The binder covers a surface of the target, a DUF1499 domain-containing protein from a Gammaproteobacteria bacterium, that is made mostly of loops, with nearby strands and one helix contributing as well. Exposed aliphatic and aromatic side chains lie there alongside polar and charged ones. The binder is a 63-residue minibinder that meets this surface with two helices and the loop between them. All structures and binding effects described here come from computation, not from experiment.

Target sequence: MAQSNSFAKTPQLKACPDSPNCVSSMASGSHAIEPFQLIIDPEEGWQKIISTLSGMERIRIIRSDNETVHAEATSLIFRFVDDIDLVLNEEKKRIDIRSASRTGYSDFGVNRQRIEKLRALLRLAKIVQ

Starting binder sequence: ETLSEREKRMNPVFVPLALKQVRKLGKTDPTFDVDAGLDEIEEMIDAFEVAIKALEAEEAAAQ

Predicted complex (target, then binder):
Amino acid sequence: MAQSNSFAKTPQLKACPDSPNCVSSMASGSHAIEPFQLIIDPEEGWQKIISTLSGMERIRIIRSDNETVHAEATSLIFRFVDDIDLVLNEEKKRIDIRSASRTGYSDFGVNRQRIEKLRALLRLAKIVQ
Amino acid sequence: ETLSEREKRMNPVFVPLALKQVRKLGKTDPTFDVDAGLDEIEEMIDAFEVAIKALEAEEAAAQ
């Protein structure tokens, strides 16, 4: 079996578009948000983050594995769907984040607010800084 | 026109539209929770205020 395949490719987050309905820890400027910085064991922290995210209102985990999560958030009034993507870097104890609306121009700050609510829950639980 | 100025123009229109949609859903969809809809509007208003301040700070710093 090829040795390069055993080193697993590094997951990446998509870039944000120009519209003000996307935040990312890999972006700069108005799209930027801070990554999560784990303060516990990364494997344990990752599972707790997935559990916390899945417990938030109108959030559904679409896919998850040991390094990535893709979830959807659906608004109640207009049924807009926002995509949430998390990527774990175990060595750096860092989680990179992207949260973005599928449609429209402005999200009125909802994507940033959702991530900061998640961060607050994780800080309270002493999972991240 | 800056992004923060554009966002500010949209809010006076968006909140009344969201309220109208909540009232419509409350009358036409027996499964729609009107109180949850109103809570979502309140959360969006709070998020909007934070987002505008962040955009204004970035736009000031980019001068």
């Amino acid at each position: 079996m090829a040795q390069s395949n055993s080193f697993a490719k590094t997951p990446q987050l998509k870039a944000c578009p120009d519209s003000p309905n996307c935040v990312s820890s890999m972006a700069s400027g108005s799209h930027a948000i801070e990554p999560f910085q784990l303060i516990i064991d990364p494997e344990e922290g990752w599972q707790k983050i997935i559990s916390t995210l899945s417990g938030m209102e109108r959030i559904r985990i679409i896919r998850s594995d040991n390094e990535t999560v893709h979830a959807e958030a659906t608004s109640l009034i207009f049924r807009f769907v926002d995509d949430i993507d998390l990527v774990l870097n175990e060595e750096k104890k860092r989680i990179d984040i992207r949260s973005a609306s599928r449609t429209g121009y402005s999200d009125f700050g909802v994507n940033r607010q959702r991530i900061e609510k998640l961060r607050a829950l994780l800080r309270l639980a002493k999972i991240v800084q | 026109e800056t992004l923060s100025e554009r966002e500010k123009r949209m809010n006076p229109v968006f909140v009344p539209l969201a309220l109208k949609q909540v009232r419509k859903l409350g009358k036409t969809d027996p499964t729609f929770d009107v109180d949850a809809g109103l809570d979502e509007i309140e959360e969006m208003i709070d998020a909007f205020e934070v987002a505008i301040k962040a955009l204004e700070a970035e736009e000031a710093a980019a001068q």

In the starting model, the binder's first helix runs from target Y105 and S106, past F108, to F78 and I77. Its connecting loop sits against target L76, and its second helix extends from target R58 and the S75–I77 stretch to F108 and the helix bearing V110, Q113 and K117. Each candidate is made from the best design so far and compared with it, and every replacement is in the binder.

## Candidate 1: E40V+E43Q

E40V+E43Q, both in the second helix, is predicted to diminish binding greatly. Binder E40 ordinarily forms a salt bridge with target R58, lies against S75, L76 and I77, and hydrogen bonds to the backbone of L76 and I77. Binder E43 pairs with target K117 and makes a backbone hydrogen bond to Q113. With both charges removed, the binder can no longer be placed reliably on the target. Losing the salt bridges is a plausible cause, though this candidate cannot apportion the effect between the replacements.

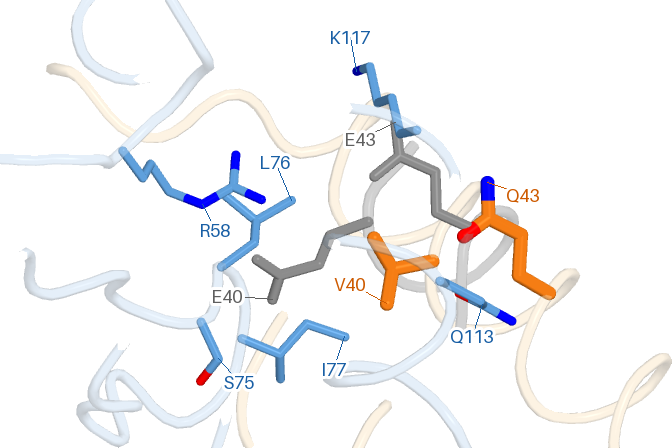
E40V+E43Q is shown with target R58, S75, L76, I77, Q113 and K117, with old side chains in gray, new ones in orange and target residues in blue. The close-ups each come from a single predicted structure, whose polar contacts are dashed; some don't hold up in repeat predictions, and the text doesn't count them.

## Candidate 2: I41K

A steep drop in binding is predicted for I41K. Binder I41, in the second helix, rests against target I77, whereas the lysine variant yields no trustworthy model of the complex. Lysine probably suits this spot poorly because it brings a charge into a contact between hydrocarbon side chains. The starting design remains the best design so far.

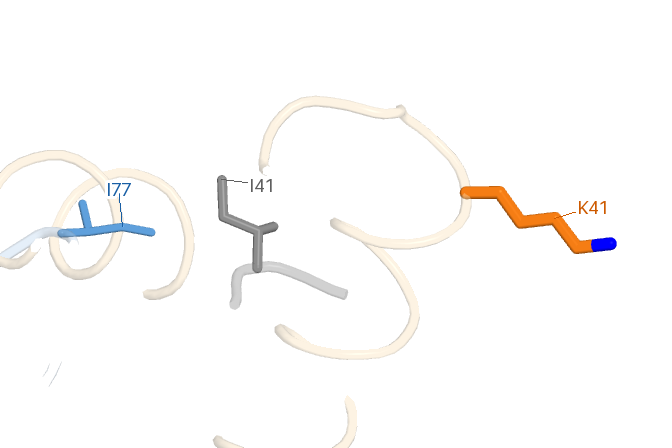
I41K is shown beside target I77, with the variant overlaid on the earlier design's placement.

## Candidate 3: L3E+N11H

Together, the first-helix replacements L3E+N11H are predicted to boost binding substantially. Binder L3 only grazes target Y105, while E3 lies against that tyrosine and hydrogen bonds to it. Likewise, binder N11 hardly reaches target F108, while H11 settles against it. Glutamate can accept a hydrogen bond that leucine cannot, and histidine offers a flat ring to an aromatic neighbor, so either could help. Although binder M10 loses its contact with target S106, both replacements are carried forward in the new best design so far.

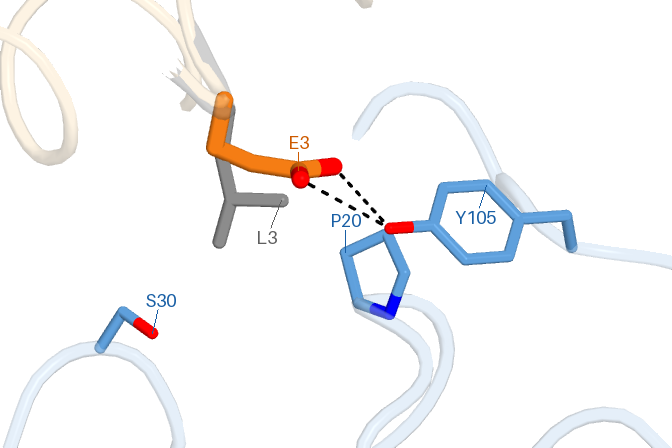
L3E is shown with target P20, S30 and Y105.

## Candidate 4: L25G

L25G is predicted to diminish binding sharply. Binder L25, toward the end of the first helix, makes only glancing contact with target I77, yet with glycine there the model finds no dependable arrangement of the two proteins. So light a contact does not explain the result. The leucine may support the binder's own structure, and glycine both removes that bulk and makes the backbone more flexible.

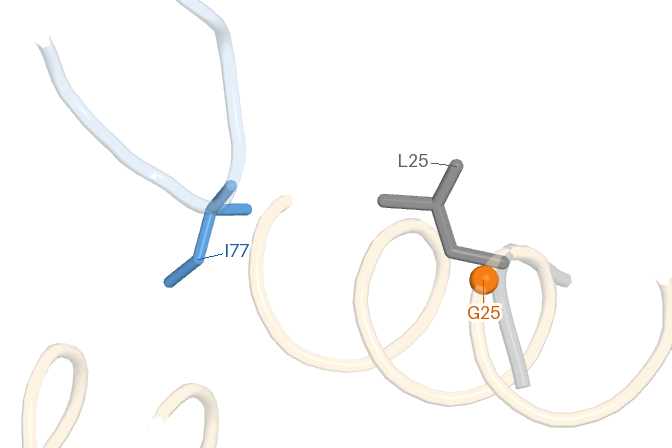
L25G is shown next to target I77.

## Candidate 5: E3L

Restoring the original leucine with E3L, while H11 stays, is predicted to diminish binding. The hydrogen bond and close contact with target Y105 both disappear, and the leucine merely brushes target S30. This isolates a contribution from binder E3, most likely through its polar grip on the tyrosine. The loss is smaller than the gain in candidate 3, which suggests that H11 contributes too. The best design so far keeps both.

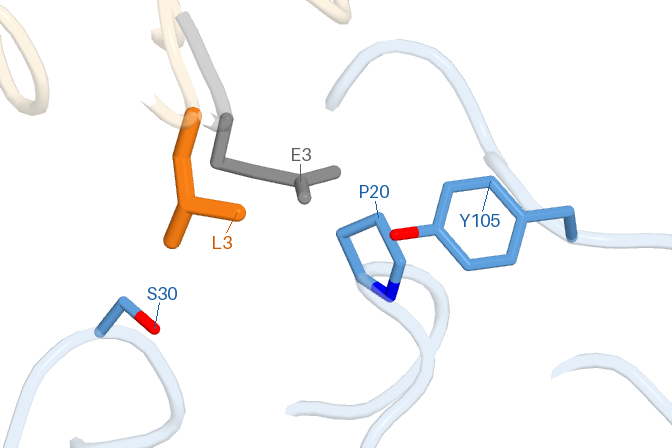
E3L is shown with target P20, S30 and Y105.

## Candidate 6: I41V

The model predicts that I41V diminishes binding by a wide margin. Valine still contacts target I77, as the isoleucine does, but farther away binder M10 comes off target Y105 and binder H11 comes off F108. One reading is that the missing carbon alters how the binder's helices sit together and on the target. Taken with I41K, this suggests that position 41 needs the right size and shape as well as a nonpolar side chain.

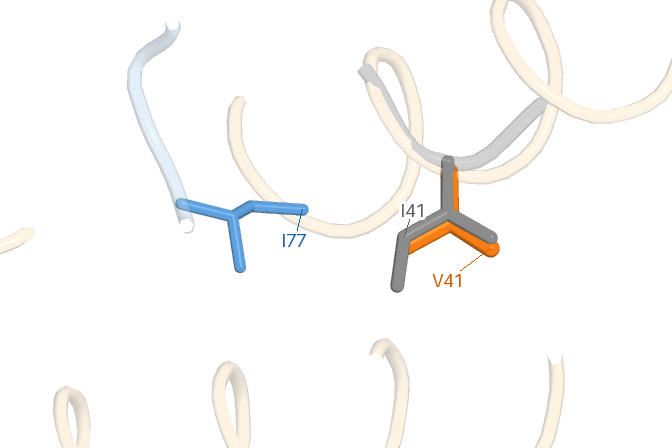
I41V is shown next to target I77.

## Candidate 7: L25A

With L25A, predicted binding is again heavily diminished. The leucine's faint contact with target I77 gives way to a complex that cannot be modelled with any certainty. Alanine favors helices, so the flexibility of glycine is unlikely to be the whole story behind candidate 4. Both variants lack the leucine's nonpolar bulk, which may hold the end of the first helix and the adjoining loop in shape.

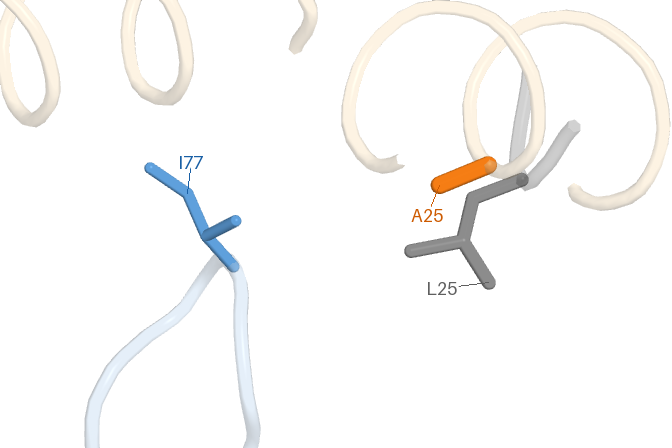
L25A is shown next to target I77.

## Candidate 8: A18M

A18M, in the first helix, is predicted to boost binding. In the best design so far, binder A18 scarcely reaches target I77 and F78, while methionine fits against both. Binder M44 also gains a contact with target V110. A long, flexible, nonpolar side chain appears to fill space that alanine leaves open beside these hydrophobic residues. A18M joins L3E+N11H, and this candidate becomes the best design so far.

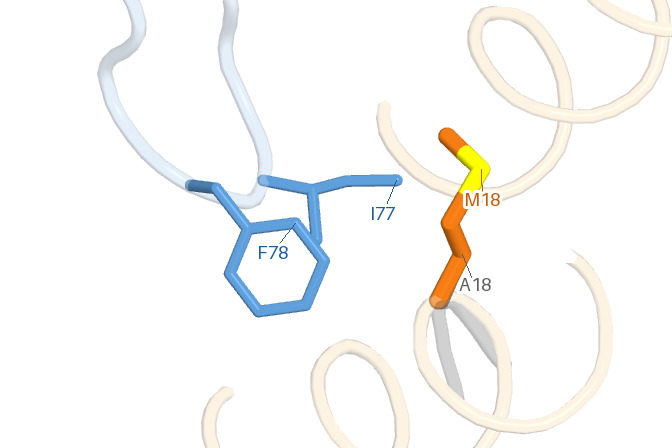
A18M is shown with target I77 and F78.

## Candidate 9: L38F

L38F is predicted to leave binding essentially unchanged. Neither leucine nor phenylalanine at this second-helix position keeps up a contact with the target. The binder seems to accommodate the larger ring without gaining anything from it, and the replacement is not carried forward.

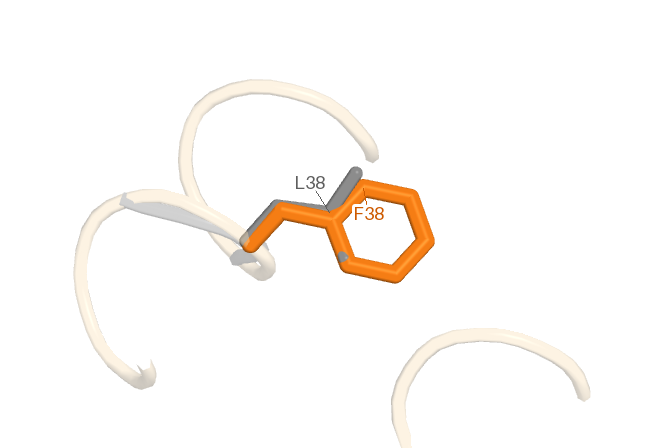
L38F is shown with no target residue near enough to be drawn.

## Candidate 10: P12A

A boost in binding is predicted for P12A. Neither the proline nor the alanine has a lasting contact with the target, so the effect is presumably indirect. Binder F14, nearby in the first helix, now reaches target F80, while binder E58 loses its contact with target G29. Proline lacks the backbone NH used in helical hydrogen bonding, and alanine may let the helix settle more favorably. P12A is added to the best design so far.

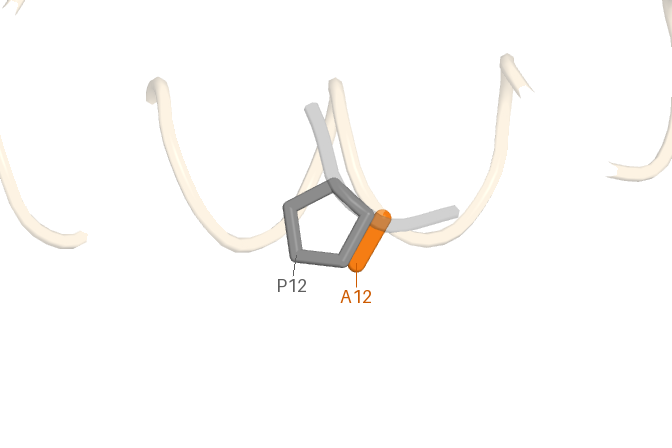
P12A is shown with no target residue close enough to appear.

## Candidate 11: E40Y+E43D

E40Y+E43D is predicted to diminish binding severely. Before the change, binder E40 engages target R58 and the S75–I77 stretch, and binder E43 engages K117 and Q113 while lying close to the like-charged target E57. Afterward, no convincing binding arrangement emerges. Tyrosine is bulky and uncharged, and aspartate keeps the charge but shortens its reach. Either could disturb these polar contacts, and the pair does not reveal which.

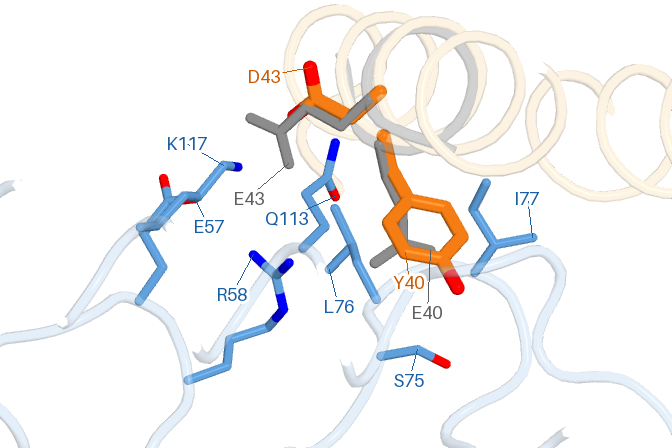
E40Y+E43D is overlaid on the earlier design's placement, with target E57, R58, S75, L76, I77, Q113 and K117.

## Candidate 12: A47I+F48R

For A47I+F48R, in the second helix, the prediction is greatly diminished binding. Binder A47 nestles against target G109, V110 and Q113, whereas isoleucine lies against Q113 and K117. Binder F48 rests on target F108 and shares a backbone-to-backbone hydrogen bond with it. Arginine hydrogen bonds to the F108 backbone but gives up the ring contact.

The whole binder shifts. Its F14, L17 and L25 pick up contacts with target V110, F108 and I77 respectively, but its E3 and R6 let go of Y105, and its E7 lets go of S106. Crowding at position 47, a charge in place of the ring at 48, or both could be responsible.

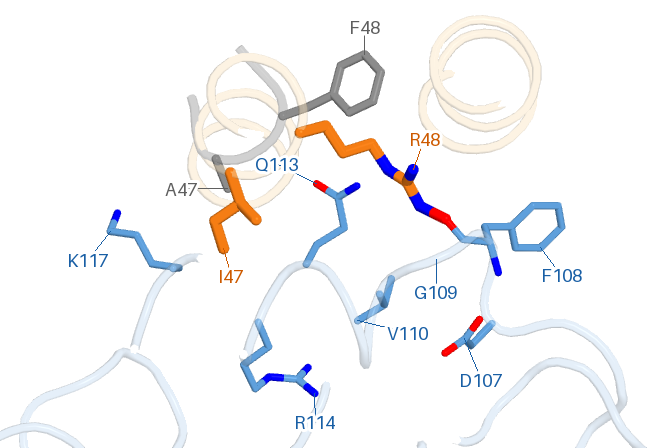
A47I+F48R is shown with target F108, G109, V110, Q113 and K117 among others, with the old binder overlaid on the new placement.

## Candidate 13: D33E+E40T

D33E+E40T is expected to diminish binding drastically. Binder D33, in the connecting loop, only skims target L76, while binder E40 supplies the salt bridge to R58 and the hydrogen bonds to the L76 and I77 backbone. The variant's position on the target is left unresolved. Threonine is short and neutral, making E40T the likelier cause, although an effect of D33E on the loop cannot be excluded.

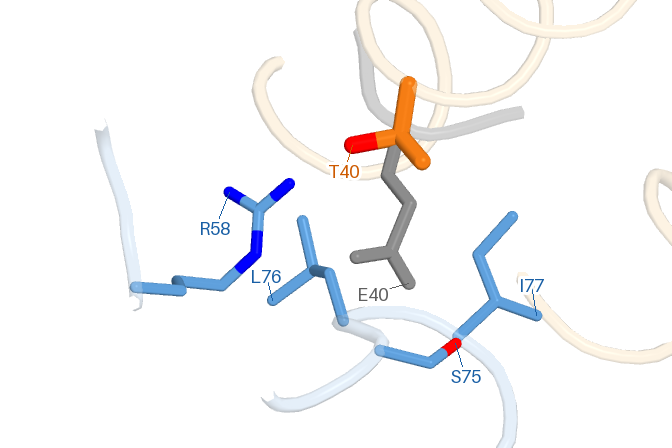
E40T is shown with target R58, S75, L76 and I77.

## Candidate 14: F48M

On its own, F48M is predicted to diminish binding. Methionine retains both the backbone hydrogen bond and the side-chain contact with target F108, so no lost contact accounts for the decline. A rigid aromatic ring may simply fit against F108 better than a flexible chain does. That would also be consistent with the arginine in candidate 12, and F48 stays.

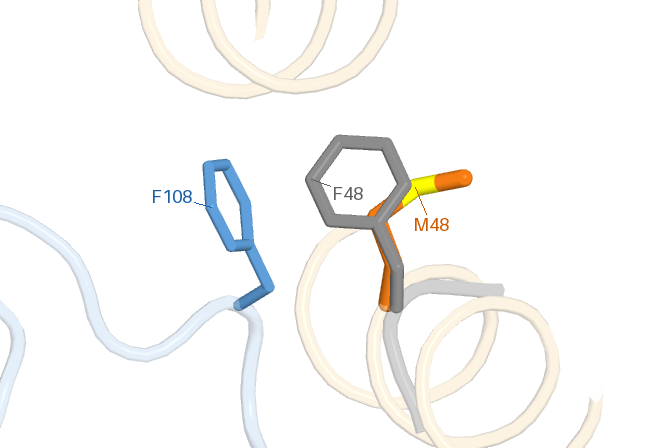
F48M is shown next to target F108.

## Candidate 15: F14M+L38F

Predicted binding stays about level with F14M+L38F. Binder F14 lies against target F78, F80 and F108, and methionine keeps only the F108 contact. Position 38 remains clear of the target. Since L38F alone made little difference earlier, F14M is probably tolerated despite the lost contacts. Neither replacement is adopted.

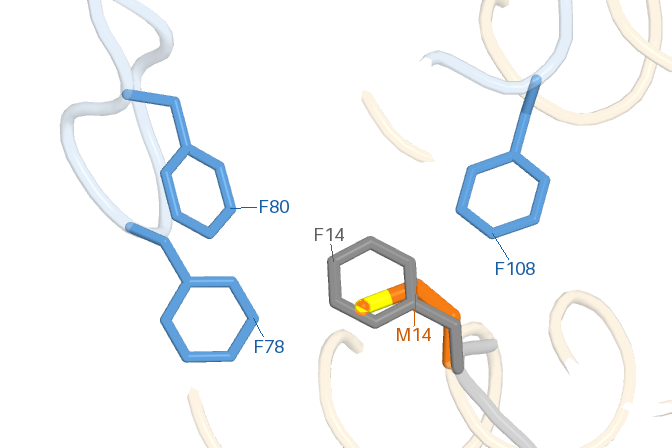
F14M is shown with target F78, F80 and F108.

## Candidate 16: R6L

R6L, early in the first helix, is predicted to diminish binding strongly. Binder R6 lies along target Y105, but leucine makes no sustained contact with the target. Its neighbors lose their hold too: binder E3 and M10 part from Y105, and binder E7 no longer hydrogen bonds to target S106. Arginine's long side chain and flat, charged tip suit a tyrosine ring, and they appear to keep this end of the helix seated.

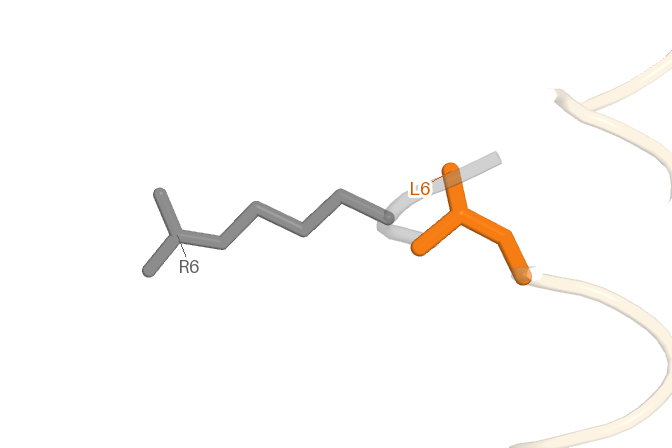
R6L is shown with the old binder overlaid on the new placement and no target residue near enough to be drawn.

## Candidate 17: E40Y

E40Y alone is predicted to diminish binding by a large amount. In place of the glutamate's salt bridge to target R58 and its hydrogen bonds to the L76 and I77 backbone, there is no credible model of the complex. This replacement is therefore enough to produce the kind of loss seen in candidate 11. Valine, threonine and tyrosine differ in size and polarity, but all lack the carboxylate, which points to that group as the requirement at position 40.

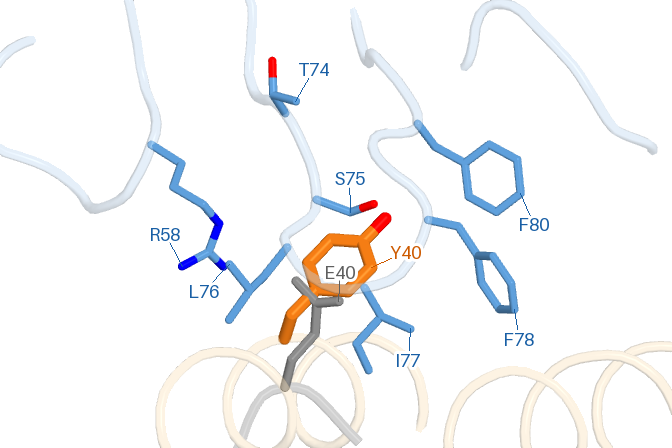
E40Y is overlaid on the earlier design's placement, with target R58, S75, L76, I77 and their neighbors.

## What the target wants from a binder

The best design overall is candidate 10, which carries L3E+N11H+P12A+A18M. It is predicted to bind far better than the starting design, and its interface is modelled with confidence.

Final binder sequence: ETESEREKRMHAVFVPLMLKQVRKLGKTDPTFDVDAGLDEIEEMIDAFEVAIKALEAEEAAAQ

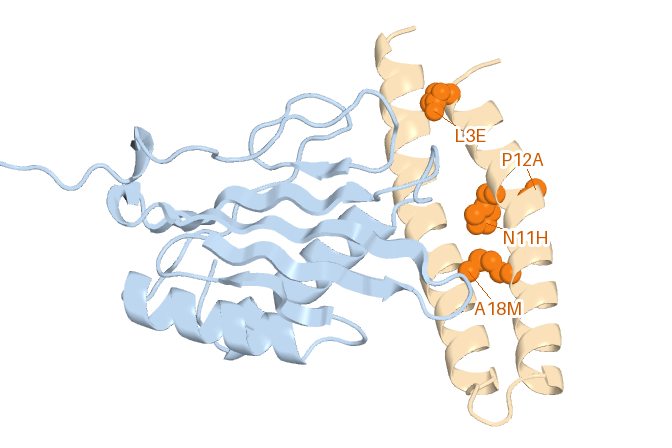
The whole final complex is shown with the target in pale blue, the binder in pale orange and the side chains that differ from the start as orange spheres.

The predictions favor polar anchors on either side of a nonpolar center. On one side, binder position 40 needs a glutamate to meet target R58 and the backbone of L76 and I77. Binder E43 pairs with target K117 nearby, though it is never changed alone. On the other side, target Y105 is best served by glutamate at binder position 3 and arginine at 6, with binder E7 hydrogen bonding to S106.

In the center, the models favor methionine at binder position 18 and isoleucine at 41 for the patch around target I77 and F78. Against target F108 they favor phenylalanine at 48 and probably histidine at 11, while position 14 appears to accept phenylalanine or methionine. Binder A47 sits snugly against target G109 and V110, so a small residue is the cautious choice there. With little or no direct contact, leucine at 25 and alanine rather than proline at 12 are also preferred, probably for the binder's own shape.

The predictions argue against removing the carboxylate at binder position 40, charging or shortening 41, trimming 25, putting leucine at 3 or 6, and giving up the aromatic ring at 48.